Side-chain substitutions in a minibinder against a DUF402 protein

The target, a DUF402 domain-containing protein from Bacilli: MVTMKYGSRSDWKRILERRYIESFVEEKSFKGHLTLLQMLKVTEPLHVTYGNTSLCIVDDGYYWMQYFPEKGHYSVTTMLDSEGHIIQWYIDICLRVGYNPDKGPWLDDLILDIVVLPDGQLIELDVDEFMIAKSENLLSESEVELATHEFNRLIEEISQQRFSLLTETARHFEELKKKLTSS

The starting binder, 94 residues long: SDDFDEDTPRGGAKVRQTKKHFEHLINRTEQLIEEVKNGGDKEEILKQGEELKKKMDILVAGSTKRNPSFKKQYLEYDAKFQKAYDELMELLNQ

The two are predicted to dock like this:
């Protein structure tokens, strides 16, 4: 069974103070729920390392903006610093997205992830763990096929600069940030 | 008291998922121990145990690389696996 992730991150202990909003977007490049989480105060910074590159993805004032498309098998989290600079796009491959009236939009994670850095570098994550889960029958055949297909499709689109959602993230962030601060 | 600090969104849900994969590999190895005790095919059980060891090594290395702050916790799972694996190998050599 796969693990659900909520855009609100409501049970995340690292975040001591937060602002959170949800919006529904219907545009050419994206239709679905879009969430913005502002981490006003955290217990400590969080870093990730890709090869020799270390990135801070959580600190006071940082933002996570997450896309939950109505169609497809992915979710995109844009991670931004306190000044609004994009740190990375994190793409979860998922079985489905859904919506809970109390907790907001969620995704049903299928292990595989893609990271895109602002310089265009594409990083494939968790392929080894996915292959273990496959060989151990922890994913159904249909789940394996679906996740593999979506993973490869997105890599192709991103590599050919055809995944237009990424080009819209700065505009979406500014729009949601205005809503977040004007209430 | 909580076992892990699962307080990161990349790490929270992913760490819980990875913990389940570690636990699964440990449980599979414990099941092989019971199969040997019940007279199962030692050659087949050895093959499966060796495959589980390879998977565990891959999972430890990959998980530590992706989430180095949880290295201690991943090594604790590895130690639990190794204890079970050593017992399995001892039984297979009897």
């Amino acid at each position: 069974m796969v693990t659900m992730k909520y855009g609100s991150r409501s049970d995340w202990k690292r975040i001591l103070e937060r602002r959170y909003i949800e919006s529904f977007v219907e545009e050419k490049s994206f239709k679905g729920h879009l969430t913005l989480l502002q981490m006003l105060k955290v217990t400590e910074p969080l870093h990730v390392t890709y090869g020799n590159t270390s990135l801070c993805i959580v600190d006071d004032g940082y933002y996570w903006m997450q896309y939950f498309p109505e169609k497809g098998h992915y979710s995109v989290t844009t991670m931004l610093d306190s000044e609004g600079h994009i740190i990375q796009w994190y793409i979860d491959i998922c079985l489905r997205v859904g919506y809970n009236p109390d907790k907001g939009p969620w995704l049903d994670d299928l292990i595989l992830d893609i990271v895109v850095l602002p310089d265009g570098q594409l990083i494939e994550l968790d392929v080894d763990e996915f292959m273990i889960a496959k060989s151990e029958n922890l994913l159904s055949e249909s789940e394996v096929e679906l996740a593999t297909h979506e993973f490869n499709r997105l890599i192709e689109e991103i590599s050919q600069q055809r995944f237009s959602l990424l080009t819209e993230t700065a505009r979406h962030f500014e729009e949601l940030k205005k809503k977040l601060t004007s209430s | 008291s909580d076992d892990f600090d699962e307080d990161t969104p990349r790490g929270g849900a992913k760490v819980r998922q990875t913990k389940k994969h570690f636990e699964h590999l440990i449980n599979r190895t414990e099941q092989l121990i019971e199969e040997v005790k019940n007279g199962g095919d030692k050659e087949e059980i050895l093959k499966q145990g060796e495959e589980l060891k390879k998977k565990m090594d891959i999972l430890v290395a990959g998980s530590t690389k992706r989430n180095p702050s949880f290295k201690k916790q991943y090594l604790e799972y590895d130690a639990k696996f190794q204890k079970a694996y050593d017992e399995l190998m001892e039984l297979l050599n009897q």

The site combined target strands and loops bearing D109, D113 and D126 with a helix bearing D128, E129, I132 and E136. The binder laid its first two helices against this largely acidic surface, while its N-terminal loop reached target W12, K13 and R14. All structures and binding effects here were computed, and none was tested experimentally. Each variant was made from, and compared with, the best design so far, called the template.

The first substitution was K20R, in helix 1, where the lysine grazed target T3. Predicted binding held steady, and the template stayed. The arginine hydrogen-bonded to T3, apparently too small a gain to matter.

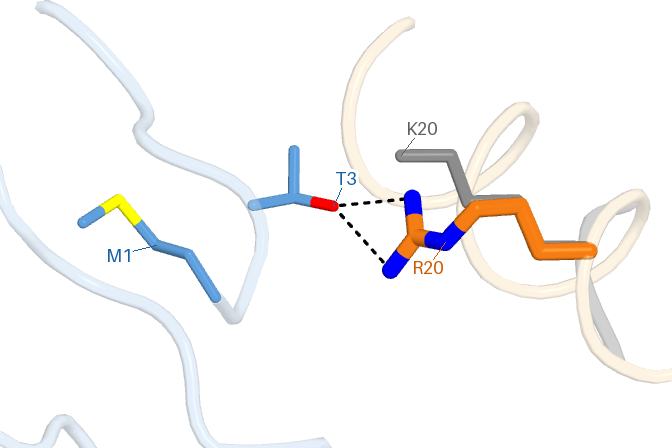
K20R near target M1 and T3, with the old side chain gray, the new one orange and target residues blue. These views use one predicted model apiece and draw its polar contacts as dashes; the text counts only contacts that most of the models share.

Next came D7N, R28P and R66Y together. Binder D7, in the loop, had formed a salt bridge with target R14, R28 in helix 1 with target E136, and R66 in helix 2 with target D126, D128 and E129. The predicted result was much worse binding, and no reliable pose emerged. Each substitution removed a complementary charge, and proline also disrupts helices, so the blame could not be assigned.

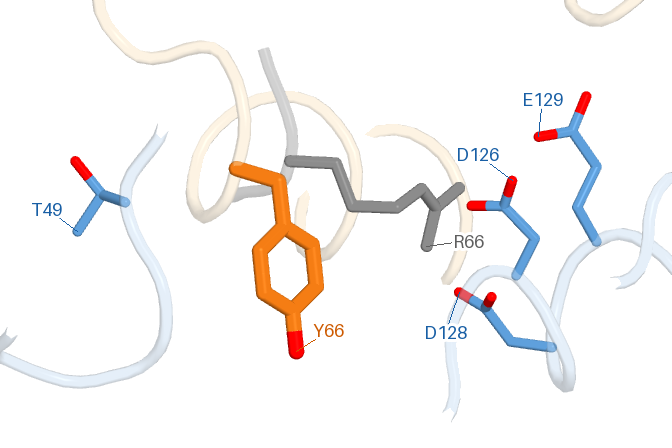
R66Y laid onto the earlier pose, with target T49, D126, D128 and E129.

L59S changed a helix 2 leucine that rested against target E129 and I132. It presumably made the binder far inferior to the template. The complex could no longer be modeled with confidence, suggesting that small, polar serine could not replace leucine's hydrophobic packing.

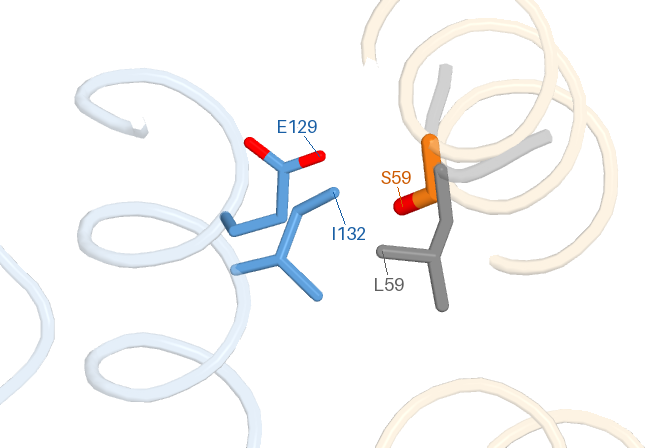
L59S with target E129 and I132.

D3V altered a loop residue with no lasting target contact. Predicted affinity matched the template's, and the substitution was not kept. The valine also stayed free, although binder P9 now touched target L46 and V48.

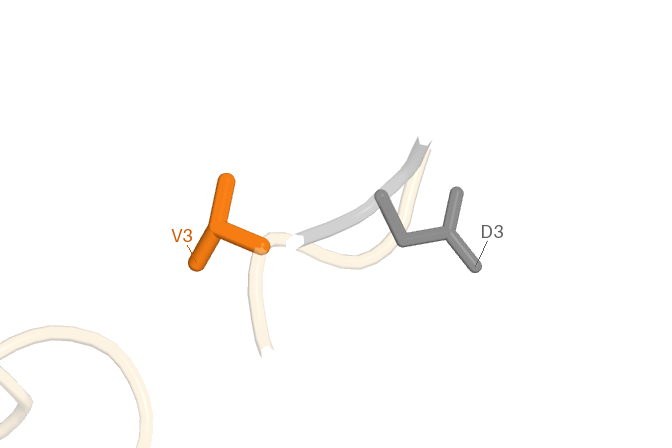
D3V, with no target residue close enough to draw.

E6G, H21R and L59R were combined. Binder E6 had brushed target W12, H21 in helix 1 had hydrogen-bonded to target E129 and touched L138, and L59 had lain against target E129 and I132. Modeled binding deteriorated sharply, leaving no dependable pose. Adding positive charge opposite an acidic surface was evidently not enough, perhaps because arginine fitted poorly at these packed positions, though no substitution was isolated.

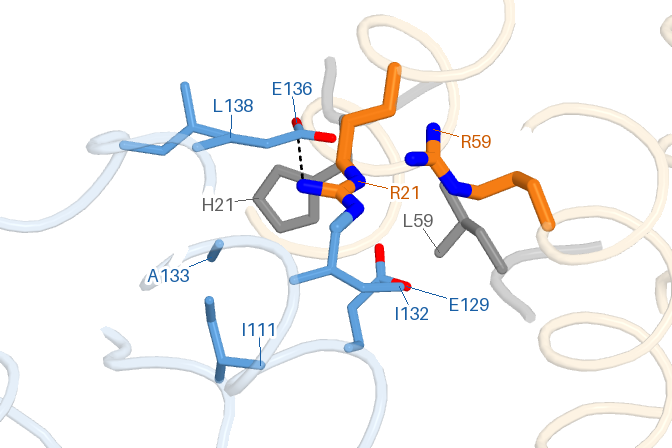
H21R and L59R with target I111, E129, I132, A133, E136 and L138.

The next variant joined D2V, D3V and K20R. Neither loop aspartate had held a stable contact, and K20 had only skimmed target T3. The verdict was better predicted binding, and this variant became the template. The valines remained free and R20 lightly touched target V2 and T3. Elsewhere, binder D7 hydrogen-bonded to target W12, and P9 met target L46 and V48. The loop may have settled better, but D3V and K20R had each been neutral alone and D2V was never isolated, so the gain belonged to the combination.

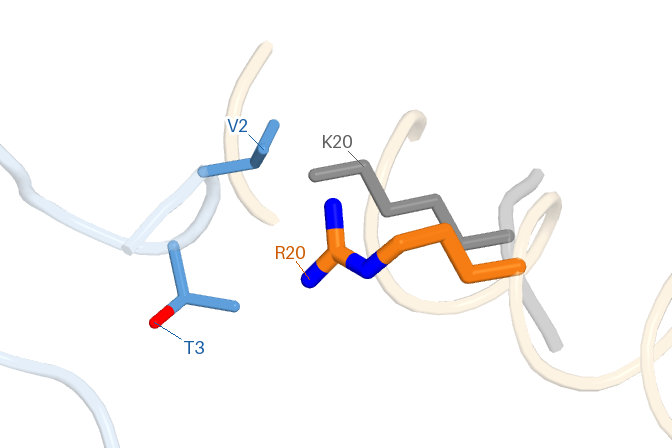
K20R with target V2 and T3.

D5S replaced another loop aspartate lacking a regular partner. It left expected binding on par with the template, which was retained. Serine found no partner either.

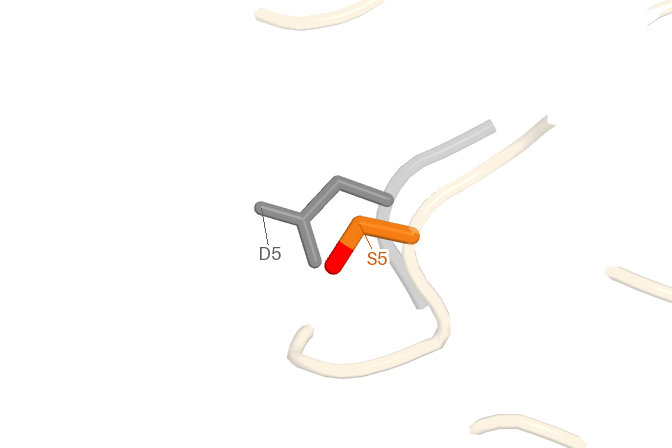
D5S, with no target residue within drawing range.

Q17H, R28L and K55F followed. Binder Q17 had hydrogen-bonded to target D109 and touched I111. R28 and helix 2 residue K55 had both paired with target E136, and K55 also contacted target I132 and S135. Predicted affinity fell steeply, and the binder could not be placed reliably. Losing the positive charges around E136 was a plausible cause, but Q17H could have contributed.

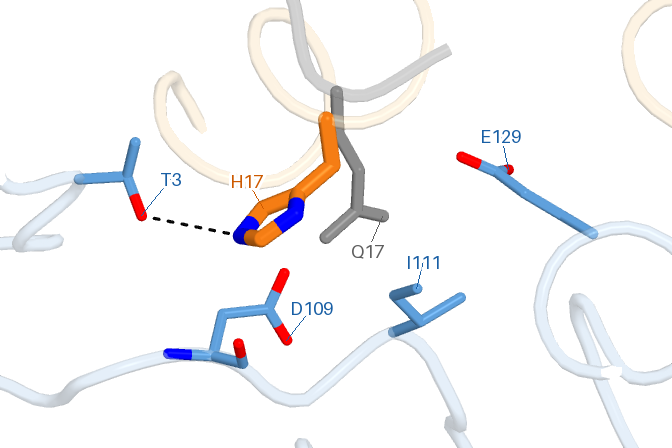
Q17H with target T3, D109, I111 and E129.

K14A shortened a helix 1 lysine that formed salt bridges with target D109, D113 and D126 and hydrogen-bonded to the backbone of target I111. Computed binding deteriorated greatly. Alanine made no stable contact, and binder Q17 lost its bond to D109. Clustered carboxylates favor a nearby positive charge, so the lysine probably served as an anchor.

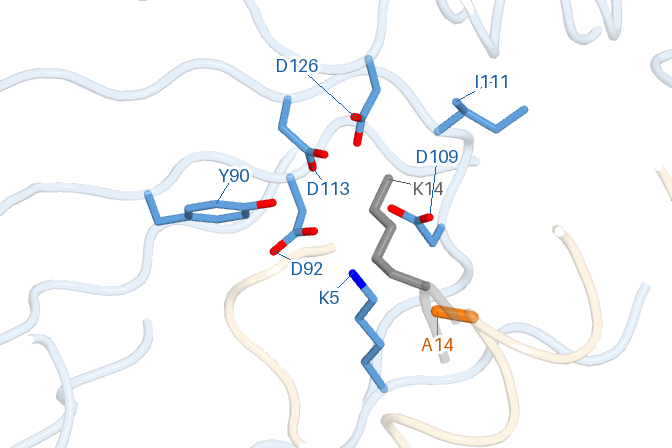
K14A with target K5, Y90, D92, D109, I111, D113 and D126.

L52F, I58V and L59Y all lay in helix 2. Binder L52 had grazed target E136, I58 had touched target I132, and L59 both E129 and I132. Predicted binding was much weaker than the template's. The new residues kept those contacts and V58 added target D128, yet in helix 1, T18 lost target E129 and Q17 lost target I111. The altered bulk may have disturbed the seating of helix 1, with no single substitution identifiable as the cause.

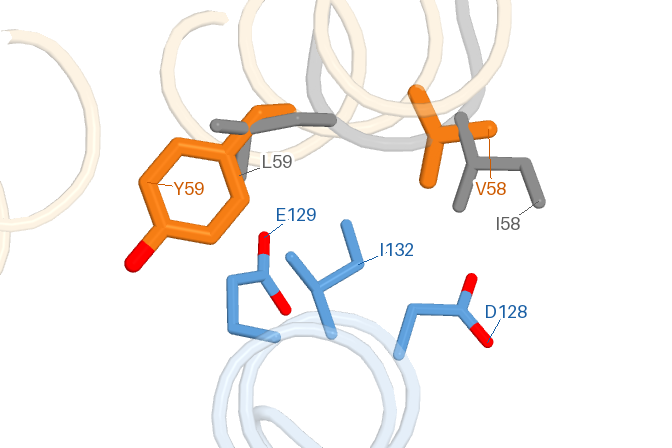
L59Y and I58V with target D128, E129 and I132.

H21W enlarged the histidine that sat against target I111 and L138 and hydrogen-bonded to target E129. The binder presumably became far inferior to the template. Tryptophan reached target A133 but gave up E129, the pose shifted, and binder Q17 lost target D109 and I111. The larger ring seemed to wedge the binder out of place.

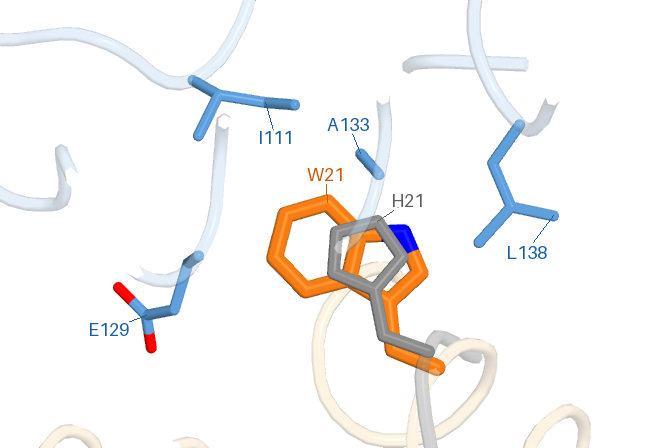
H21W with target I111, E129, A133 and L138.

A13E changed a helix 1 alanine nestled against target T3 and K5. Predicted affinity decreased. Glutamate kept both contacts but approached target D11 without forming a salt bridge to K5, so repulsion was a reasonable explanation.

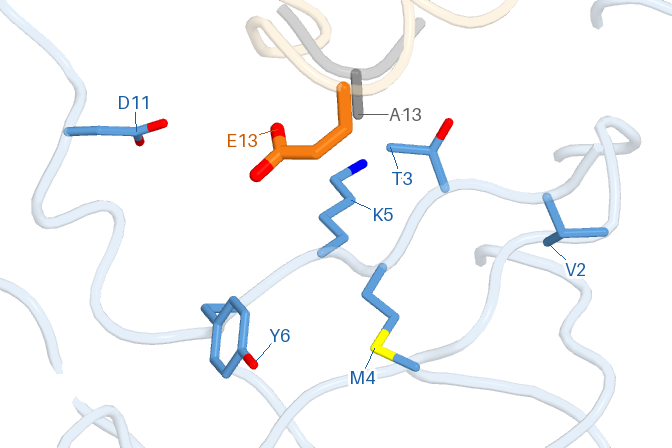
A13E with target V2, T3, M4, K5, Y6 and D11.

F4E replaced a loop phenylalanine that had no persistent target contact. Modeled binding improved, and the variant became the template. The glutamate formed a salt bridge with target K13, and binder E6 gained a backbone hydrogen bond to target R9. Pairing opposite charges probably secured the loop, outweighing some lost packing and the approach of E6 to target D11.

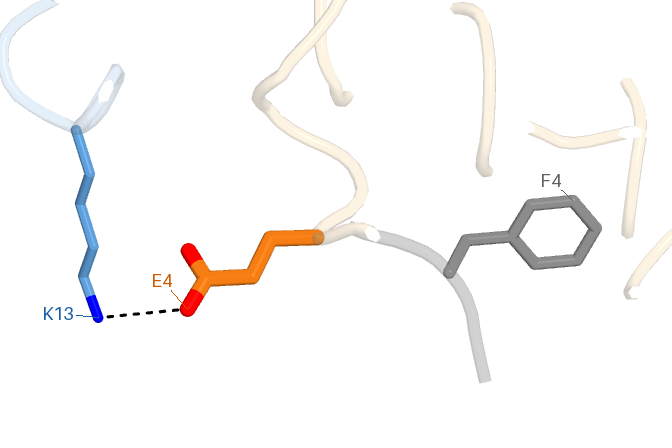
F4E with target K13, the old binder laid onto the new pose.

E23Q neutralized a helix 1 residue that did not engage the target. No change in binding was predicted, and the template stood. Glutamine was equally uninvolved.

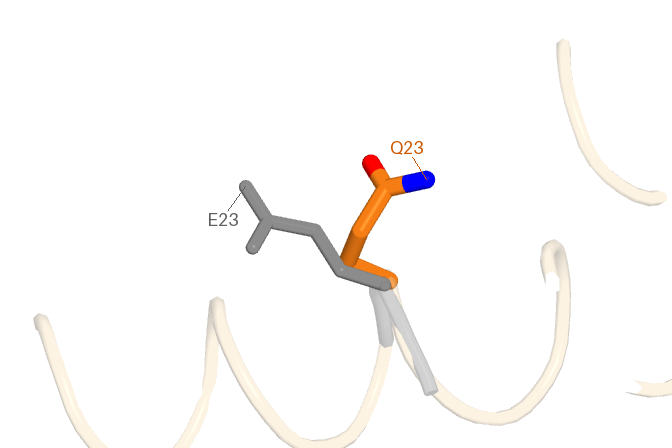
E23Q, with no target residue near enough to show.

R28K, K55A and L59V came together. Binder R28 and K55 had paired with target E136, while K55 and L59 had covered target I132. Expected binding was far inferior to the template's, and no trustworthy pose was found. Although position 28 stayed positive, all three side chains became shorter, which may have left the target helix poorly gripped. Their separate effects were unresolved.

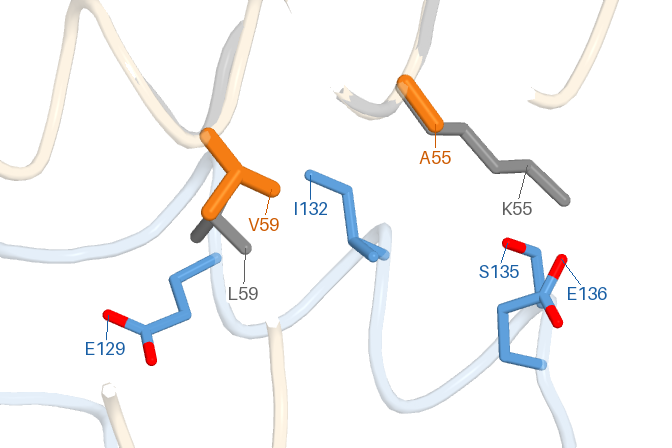
K55A and L59V laid onto the earlier pose, with target E129, I132, S135 and E136.

G12K added a side chain in helix 1, where glycine had made no sustained contact. Predicted affinity dropped. The lysine found no partner, but the loop's contacts changed: binder T8 and P9 leaned on target W12, E4 lost packing against target K13, and E6 lost its bond to target R9. Binder R10 also neared the like-charged target K5. Glycine may have permitted a backbone shape that suited the loop.

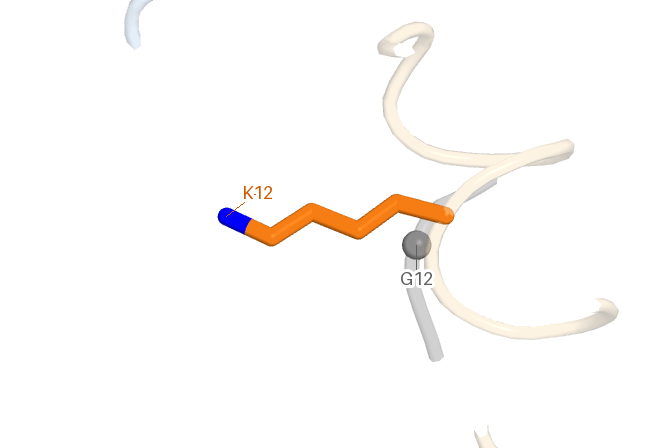
G12K, with no target residue close enough to draw.

K80R exchanged basic residues in helix 3, at a position without lasting target contact. Predicted binding held steady, and the template was kept. Arginine likewise stayed out of the interface.

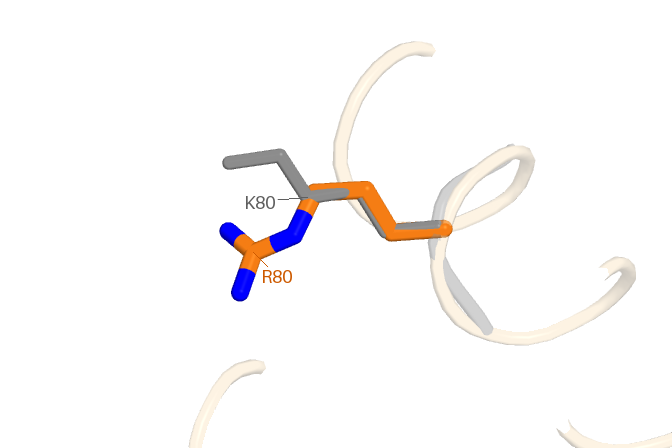
K80R, with no target residue within drawing range.

The best design carried D2V, D3V, F4E and K20R. It had a confidently modeled interface and was predicted to bind better than the start.

Its sequence: SVVEDEDTPRGGAKVRQTKRHFEHLINRTEQLIEEVKNGGDKEEILKQGEELKKKMDILVAGSTKRNPSFKKQYLEYDAKFQKAYDELMELLNQ

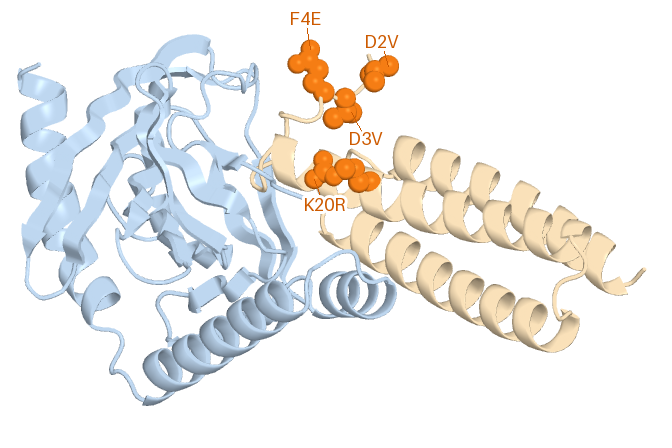
The final complex, with the target pale blue, the binder pale orange and side chains differing from the start as orange spheres.

The predictions favored a binder that met this target's acidic surface with well-placed positive charges. The clearest case was K14, facing target D109, D113 and D126. Binder R10 and R66 also paired with target acids, as did R28 and K55 at target E136, though none of these was tested alone. On the target helix, the models favored a compact hydrogen-bonding side chain at binder position 21, against E129, and leucine at 59, against I132. The binder's loop suited the opposite charge, with E4 and D7 meeting target K13 and R14.

The predictions argued against removing the charge at binder position 14, a bulky ring at 21, a small polar residue at 59, an acid at 13, and lysine in place of G12. Positions 3, 5, 23 and 80 tolerated the substitutions tried.